A nanobody against a TonB C-terminal domain-containing protein

The surface covered by this nanobody is a patch of strands, with loops at its edges, on a TonB C-terminal domain-containing protein from Actinomycetota. All structures and binding effects here are computed and would need confirming by experiment.

Target sequence: MTGALLAAVLAVPLPAAEPRPEPVRCPQGAADCEAVSGRIVFVERVDPDGDGDLHVVVTAGSITGPGLTAIDVRKGLRPKRDPSIGDRASAAGPVQTGSYGQQQIHALRFRVER

Starting nanobody: EVQLVESGGGQVETGGSLRLSCQASGSSLIRYLLAWFRQRPGKEREFVATISGERVYTTYGSSVKGRFTISRDNAKSTVYLQMNSLKPEDTAVYYCYALRWPPSSWGQGTQVTVSS

Folding the sequences together gives this model.
């Protein structure tokens, strides 16, 4: 009987039952602002632009490509712990051309669900 | 810049299977997000599947989840889409897509036709 091994594991539901936060929305009056909410499928952890920004791609919207949106998160909005692939993220902000020619959301608001 | 070439399309009966391949050249695939999209007749291009650069994480469009499987072989610079239990509504041009931060590249597409 090795049941102690399994019993320690996990009947505990991880969902602490907090309601899922609402996706972020564009600020009133923001020109060219878009909002997306989707699953993160790419995280750039190396900072090739040298600006300290976090870059992620979500499966939502079609700003960067069909069904994909790249999001640039400035250092001041960057979470203390970077998100991982598989987390959900929502972002709102103007659509801008990034340093390499890609269309992306330059987030004014950004939220991650882990 | 990476160049992408899809293959493996063709005609198949409802309930059948096909495996699409996307061969990359010009760059290592390791750091790319790789994806399949499709464009059904008269519709906009839609998301099918993605796989992370290190093959840790995959995600699927709701209409294909459970039927399609994306995979990659970095030694061959190839991404695959295994399509099972095919339906007439899966008839589309299927496109390979590679995203490295940044920019992205598209393949030219391969036709899949599923007959009743």
């Amino acid at each position: 009987m090795t049941g102690a091994l399994l019993a320690a594991v996990l009947a505990v539901p991880l969902p602490a039952a907090e309601p899922r936060p609402e996706p972020v929305r564009c600020p009133q009056g923001a020109a060219d602002c878009e909002a997306v909410s989707g699953r993160i499928v790419f995280v750039e952890r190396v900072d090739p632009d040298g600006d300290g920004d976090l870059h992620v791609v979500v499966t939502a919207g079609s700003i960067t490509g069909p069904g994909l949106t790249a999001i640039d998160v400035r250092k001041g909005l960057r979470p203390k712990r970077d998100p991982s692939i598989g987390d959900r993220a929502s972002a709102a902000g103007p659509v801008q051309t990034g340093s390499y020619g890609q269309q992306q959301i330059h987030a004014l608001r950004f939220r991650v669900e882990r | 810049e990476v160049q992408l070439v899809e293959s493996g399309g063709g005609q198949v009966e409802t309930g059948g299977s096909l495996r699409l391949s996307c061969q990359a050249s010009g760059s290592s695939l390791i750091r790319y997000l790789l994806a399949w999209f499709r464009q059904r007749p008269g519709k906009e291009r839609e998301f099918v599947a993605t796989i992370s650069g290190e093959r840790v994480y995959t995600t699927y469009g709701s209409s294909v989840k459970g039927r399609f499987t994306i995979s990659r072989d970095n030694a061959k610079s190839t991404v695959y889409l295994q399509m099972n239990s095919l339906k007439p509504e899966d008839t589309a041009v299927y496109y390979c897509y590679a995203l490295r931060w940044p920019p992205s590249s598209w393949g030219q597409g391969t036709q899949v036709t599923v007959s009743s």

Numbering runs sequentially along each chain, without an antibody scheme. At the start, the binder's CDR1 and CDR2 loops lie against target Val41, Phe42 and Ile85, its framework covers Pro66 and Leu68, and CDR3 reaches Glu44 and Tyr100. Every replacement is in the binder, and each mutant is made from, and compared with, the best design so far.

The first mutant changes tryptophan 101 to lysine and proline 102 to glycine in CDR3. The tryptophan rests on target Phe42, Glu44, His55 and Ala70, the proline on Tyr100. The pair underperforms in silico and is dropped. No reliable pose emerges, perhaps because a broad ring and a backbone restraint disappear together.

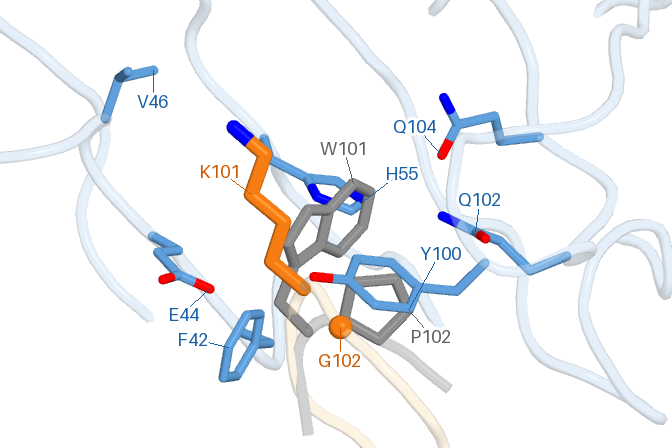
Tryptophan 101 to lysine and proline 102 to glycine near target Phe42 and Tyr100, with old side chains gray, new ones orange and target residues blue. Dashes in these pictures mark polar contacts in a single prediction; the discussion ignores those that don't recur across predictions.

In CDR2, threonine 50 to leucine and serine 52 to phenylalanine replace residues that graze target Val41 and Ile85, respectively. This mutant is a poorer predicted binder. Its placement is uncertain, and the larger side chains may simply lack room.

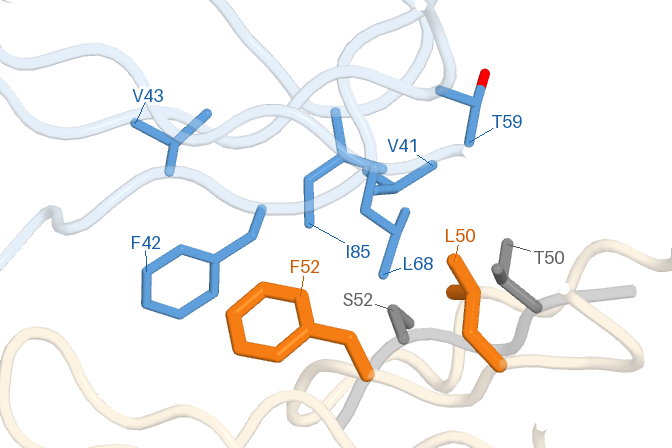
Threonine 50 to leucine and serine 52 to phenylalanine near target Val41 and Ile85.

Tyrosine 57 to tryptophan, in CDR2, comes with tryptophan 101 to leucine. The tyrosine lies on target Ile85 and Gly86, the tryptophan on the patch around Phe42. The combination is predicted to destabilize the complex. Without a dependable pose, neither replacement can be singled out.

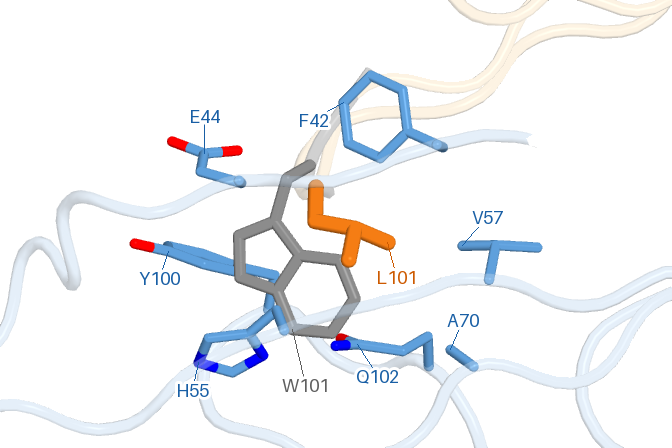
Tryptophan 101 to leucine near target Phe42, Glu44 and His55.

Next come arginine 31 to lysine in CDR1, where the arginine skims target Phe42, and proline 103 to arginine in CDR3, where the proline has no lasting contact. The mutant outperforms in silico and becomes the best design so far. Lys31 still only skims Phe42, but Arg103 lies against target Tyr100, and binder Trp101 gains a hydrogen bond to His55. Arginine's flat, charged tip suits an aromatic ring, a plausible contribution, though the replacements are not tested separately.

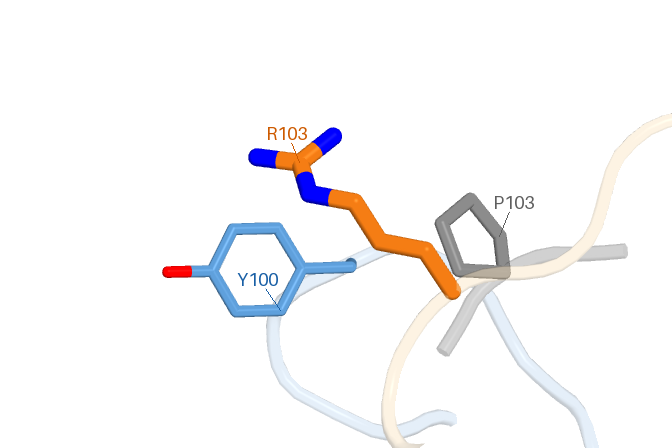
Proline 103 to arginine beside target Tyr100.

Proline 102 to glycine is now paired with serine 104 to glutamine. The proline sits on target Tyr100, and the serine brushes Gln102. Together they are predicted to stabilize the complex, and both are carried forward. The new residues touch the target only lightly, and binder Leu99 loses some packing. However, binder Ser52 now hydrogen-bonds to the backbone of target Val41, and the Trp101 backbone to target Glu44. A more flexible CDR3 may let the binder settle differently.

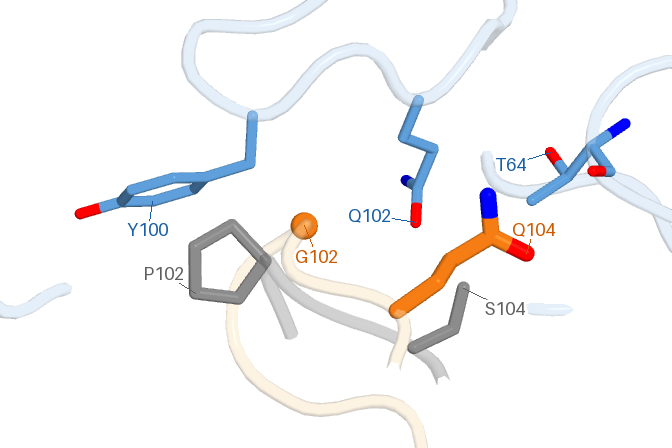
Proline 102 to glycine and serine 104 to glutamine near target Thr64, Tyr100 and Gln102.

Tryptophan 101 to histidine alters a residue that by now contacts target Glu44, Val46, Asp47, Pro48 and His55. The result is a better predicted binder and the new best design so far. Histidine gives up that packing but keeps the backbone bond to Glu44, while binder Gln104 gains a hydrogen bond to the backbone of target Thr64. A smaller, polar ring may suit this acidic edge and let the loop seat better.

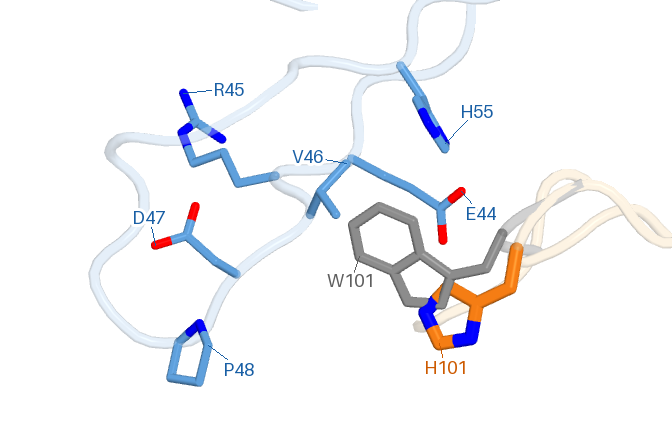
Tryptophan 101 to histidine near target Glu44, Val46 and His55.

Tyrosine 57 to phenylalanine removes the hydroxyl from the ring lying on target Ile85 and Gly86. Predicted binding is essentially unchanged, so tyrosine stays. Phenylalanine keeps these contacts and adds Arg39, suggesting that the hydroxyl contributes little.

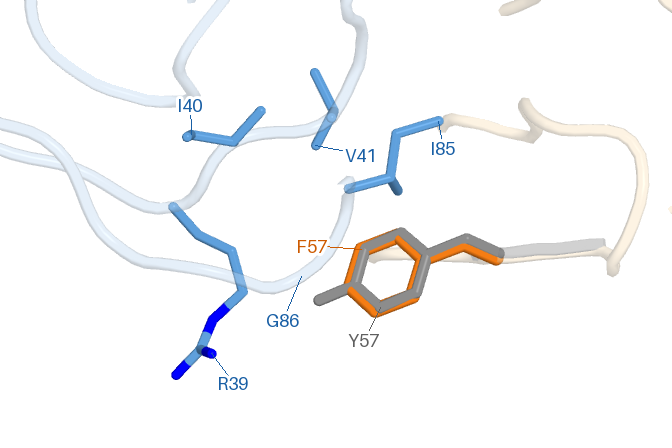
Tyrosine 57 to phenylalanine near target Arg39, Ile85 and Gly86.

Threonine 59 to arginine, in CDR2, joins arginine 103 to glutamate. The old residues rest on target Val41 and Tyr100, respectively. This mutant underperforms badly in silico. Arg59 hydrogen-bonds to the target's Thr59 but brings its positive charge close to target Arg39. Glu103 still meets Tyr100, while binder Gln104 loses its bond to Thr64. Repulsion and a disturbed CDR3 could both contribute.

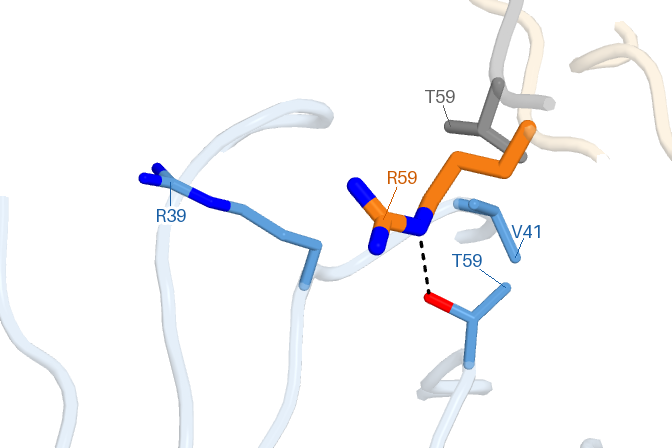
Threonine 59 to arginine near target Arg39, Val41 and Thr59.

Glutamine 104 to glutamate changes the residue that lies against target Thr64 and bonds to its backbone. The replacement is predicted to destabilize the complex. Glutamate moves to target Gln102, and binder Tyr97 and Trp106 lose their packing on Leu68 and Pro66. Unlike the amide, a carboxylate cannot donate a hydrogen bond, which probably costs the loop an anchor.

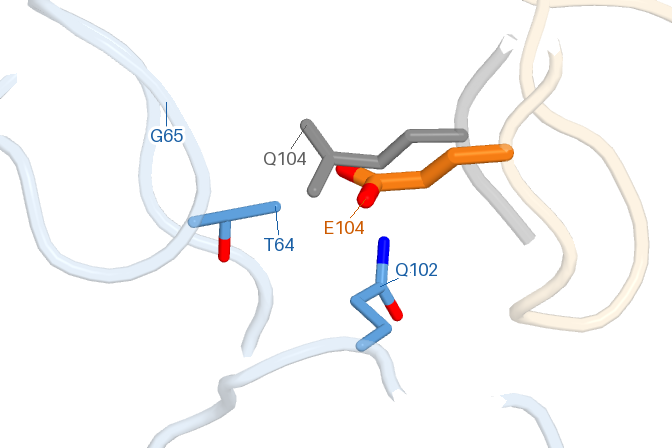
Glutamine 104 to glutamate near target Thr64 and Gln102.

Tyrosine 57 to asparagine is combined with glycine 102 to histidine. The tyrosine covers target Ile85 and Gly86, while the glycine just reaches Tyr100 and Gln102. A much poorer predicted binder results. Asn57 retains only Ile85, and His102 meets target His55. Either the lost aromatic cover or the bulk added to CDR3 could be responsible.

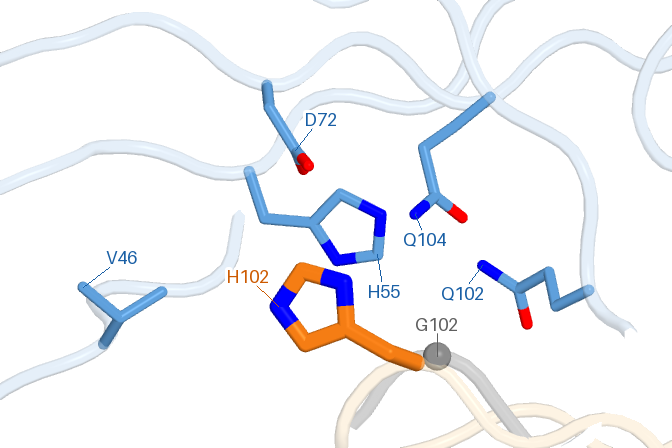
Glycine 102 to histidine near target His55 and Gln102.

Arginine 55 to aspartate, at a CDR2 position without stable contact, accompanies glutamine 104 to glutamate at the Thr64 contact. The mutant underperforms by a wide margin in silico. Asp55 meets target Ile85, Glu104 only grazes Thr64 and Gln102, and binder Ser52 and Thr59 let go of Val41. Since glutamate alone costs less, a charge against hydrophobic Ile85 may add to the penalty.

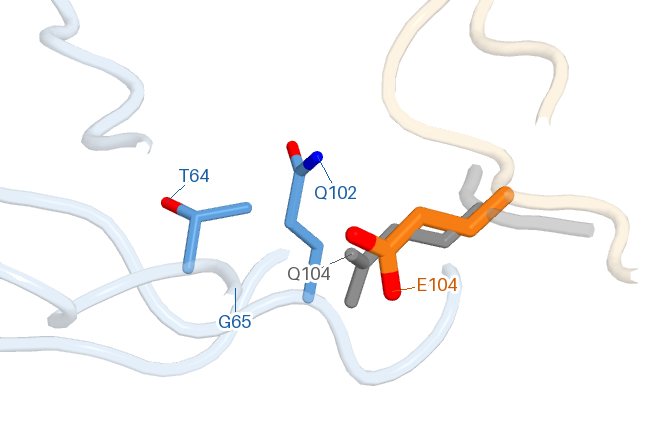
Glutamine 104 to glutamate near target Thr64, Gly65 and Gln102.

Threonine 59 to asparagine and glutamine 104 to tyrosine replace residues touching target Val41 and Thr64, respectively. They are predicted to destabilize the complex severely. No trustworthy pose is found, possibly because separate parts of the interface are disturbed at once.

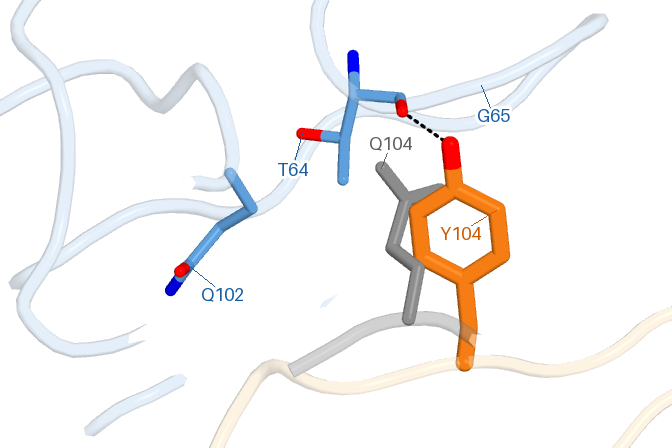
Glutamine 104 to tyrosine near target Thr64 and Gln102.

Serine 52 to alanine, together with glutamine 104 to glutamate, changes the residues bonded to the target backbone at Val41 and Thr64. This is a poorer predicted binder. Both bonds vanish, leaving light contacts. Glutamate alone gives a similar setback, so alanine's share is unclear.

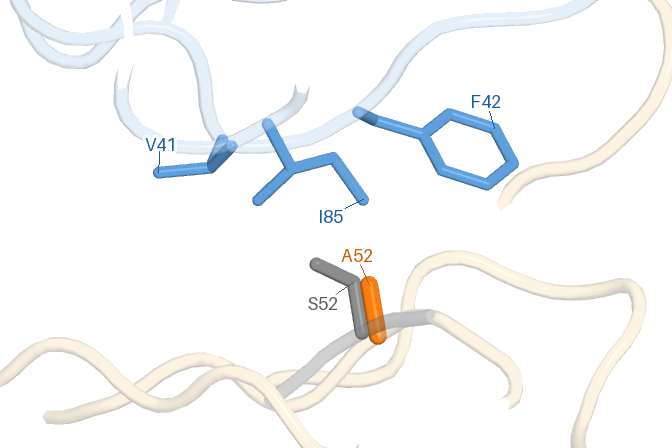
Serine 52 to alanine near target Val41, Phe42 and Ile85.

Glutamate 54 to lysine reverses a CDR2 charge that has no persistent target contact. The mutant performs about equally in silico and is not kept. Lysine also stays clear of the target, which probably explains the indifference.

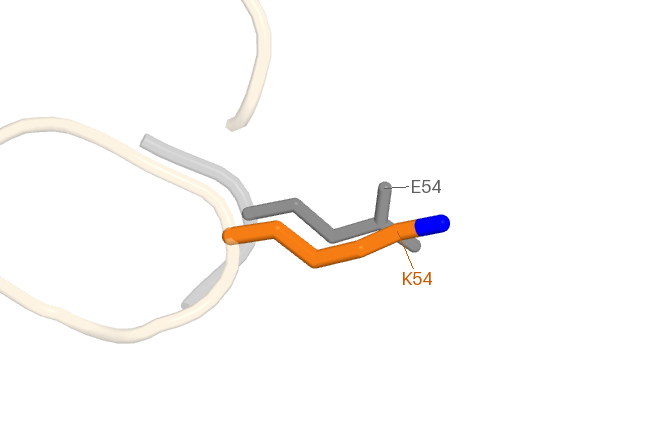
Glutamate 54 to lysine, with no target residue close enough to draw.

In CDR1, tyrosine 32 to methionine goes with leucine 33 to isoleucine. The tyrosine brushes target Phe42, and the leucine nestles against Val41, Phe42 and Val57. The pair is a far poorer predicted binder. The pose is unresolved, so it is only a guess that isoleucine's branching fits this hydrophobic patch badly.

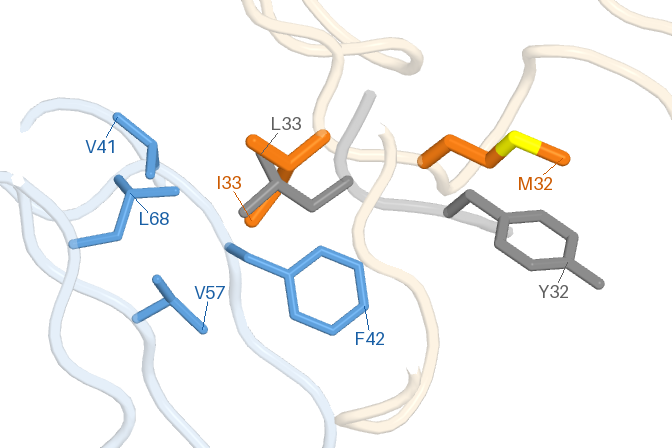
Tyrosine 32 to methionine and leucine 33 to isoleucine near target Val41, Phe42 and Val57.

Tyrosine 32 to proline, again beside target Phe42, is paired with tyrosine 97 to valine, where the CDR3 ring covers target Leu68. In silico, the mutant underperforms heavily. No credible pose forms. Proline could distort CDR1, and valine may be too short to reach Leu68.

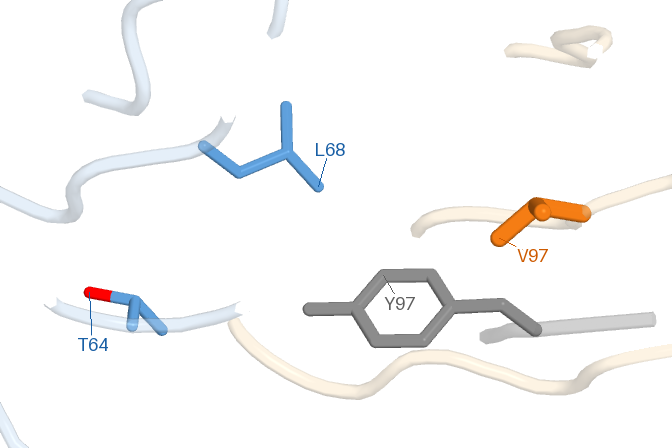
Tyrosine 97 to valine near target Thr64 and Leu68.

Arginine 103 to phenylalanine alters the residue lying on target Tyr100. It is predicted to destabilize the complex greatly. The ring keeps that contact and its backbone bonds to target Gln102, but binder Ser52 and Gln104 lose their bonds to Val41 and Thr64. The new packing seems to pull the binder away from more useful contacts.

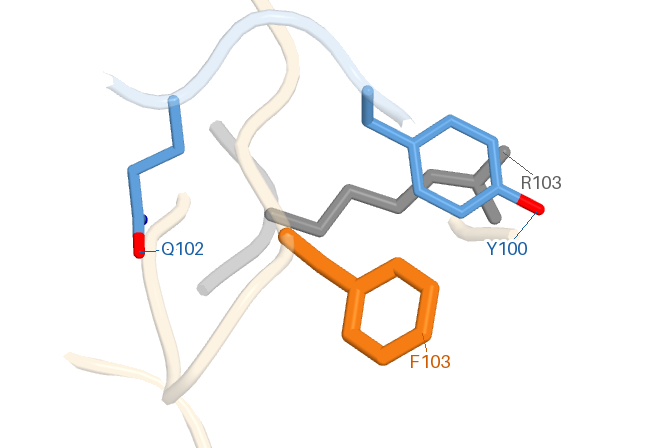
Arginine 103 to phenylalanine near target Tyr100 and Gln102.

Arginine 103 to lysine and glutamine 104 to arginine change the neighbors that contact target Tyr100 and Thr64. This mutant is a much poorer predicted binder. Lys103 stays on Tyr100, but Arg104 leaves Thr64 and only skims target Gly101 and Gln102. The lost anchor is a likely factor, though lysine may also cost something.

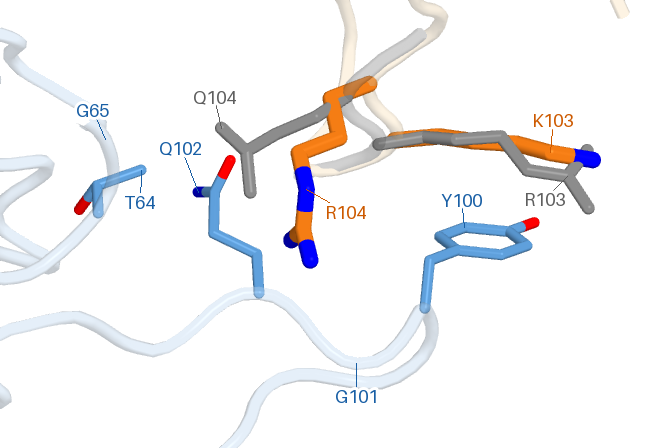
Arginine 103 to lysine and glutamine 104 to arginine near target Thr64 and Tyr100.

Glycine 53 to asparagine, in CDR2, comes with glycine 102 to arginine. The former glycine grazes target Ile85, the latter Tyr100 and Gln102. The mutant underperforms in silico. Asn53 meets target Phe42 and Arg102 forms salt bridges with Asp47 and Asp72, yet the bonds to the Val41 and Thr64 backbones break. The added side chains may shift the binder more than the salt bridges can repay.

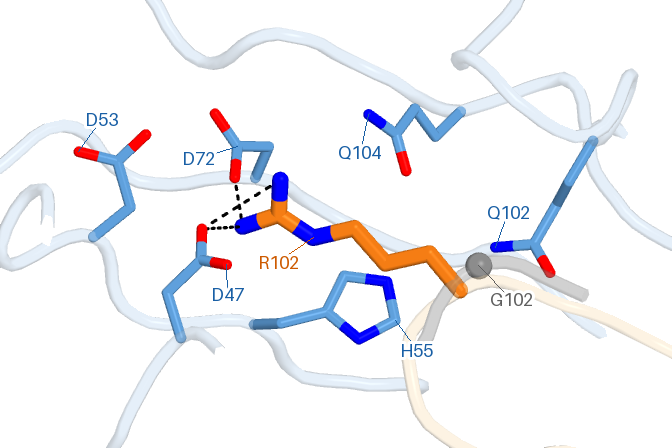
Glycine 102 to arginine near target Asp47, His55 and Asp72.

The best design overall carries arginine 31 to lysine, tryptophan 101 to histidine, proline 102 to glycine, proline 103 to arginine and serine 104 to glutamine. It is a far better predicted binder than the start, with a confidently modelled interface.

Final nanobody: EVQLVESGGGQVETGGSLRLSCQASGSSLIKYLLAWFRQRPGKEREFVATISGERVYTTYGSSVKGRFTISRDNAKSTVYLQMNSLKPEDTAVYYCYALRHGRQSWGQGTQVTVSS

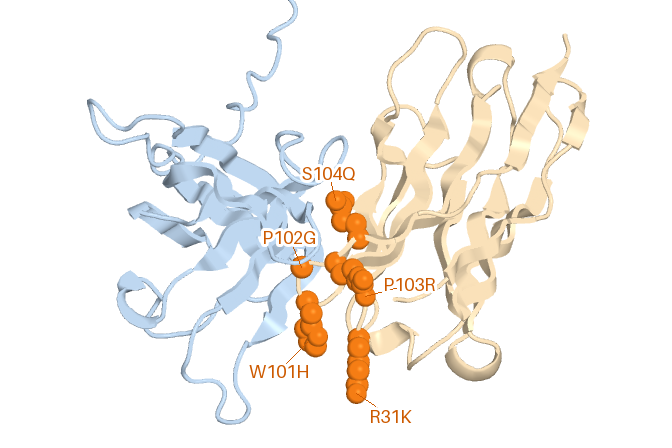
The final complex, with the target pale blue, the binder pale orange and side chains that differ from the start as orange spheres.

The predictions favor hydrophobic cover for the target's strands and nearby loops: binder Leu33 and Leu99 around target Phe42, Thr59 on Val41, and an aromatic ring at binder position 57 over Ile85 and Gly86. Binder Phe37, Arg45, Tyr97 and Trp106 cover target Pro66 and Leu68. Polar anchors complete the interface, with small Ser52 bonded to the target backbone at Val41, the Gln104 amide to that at Thr64, and the backbone of compact His101 to target Glu44. Glycine is favored at binder position 102, and arginine at 103 against target Tyr100. The predictions argue against glutamate at 104 and phenylalanine at 103 and, less certainly because those replacements came in pairs, against bulk at 52 or 102 and positive charge near target Arg39. New contacts appear not to pay when they displace the existing anchors.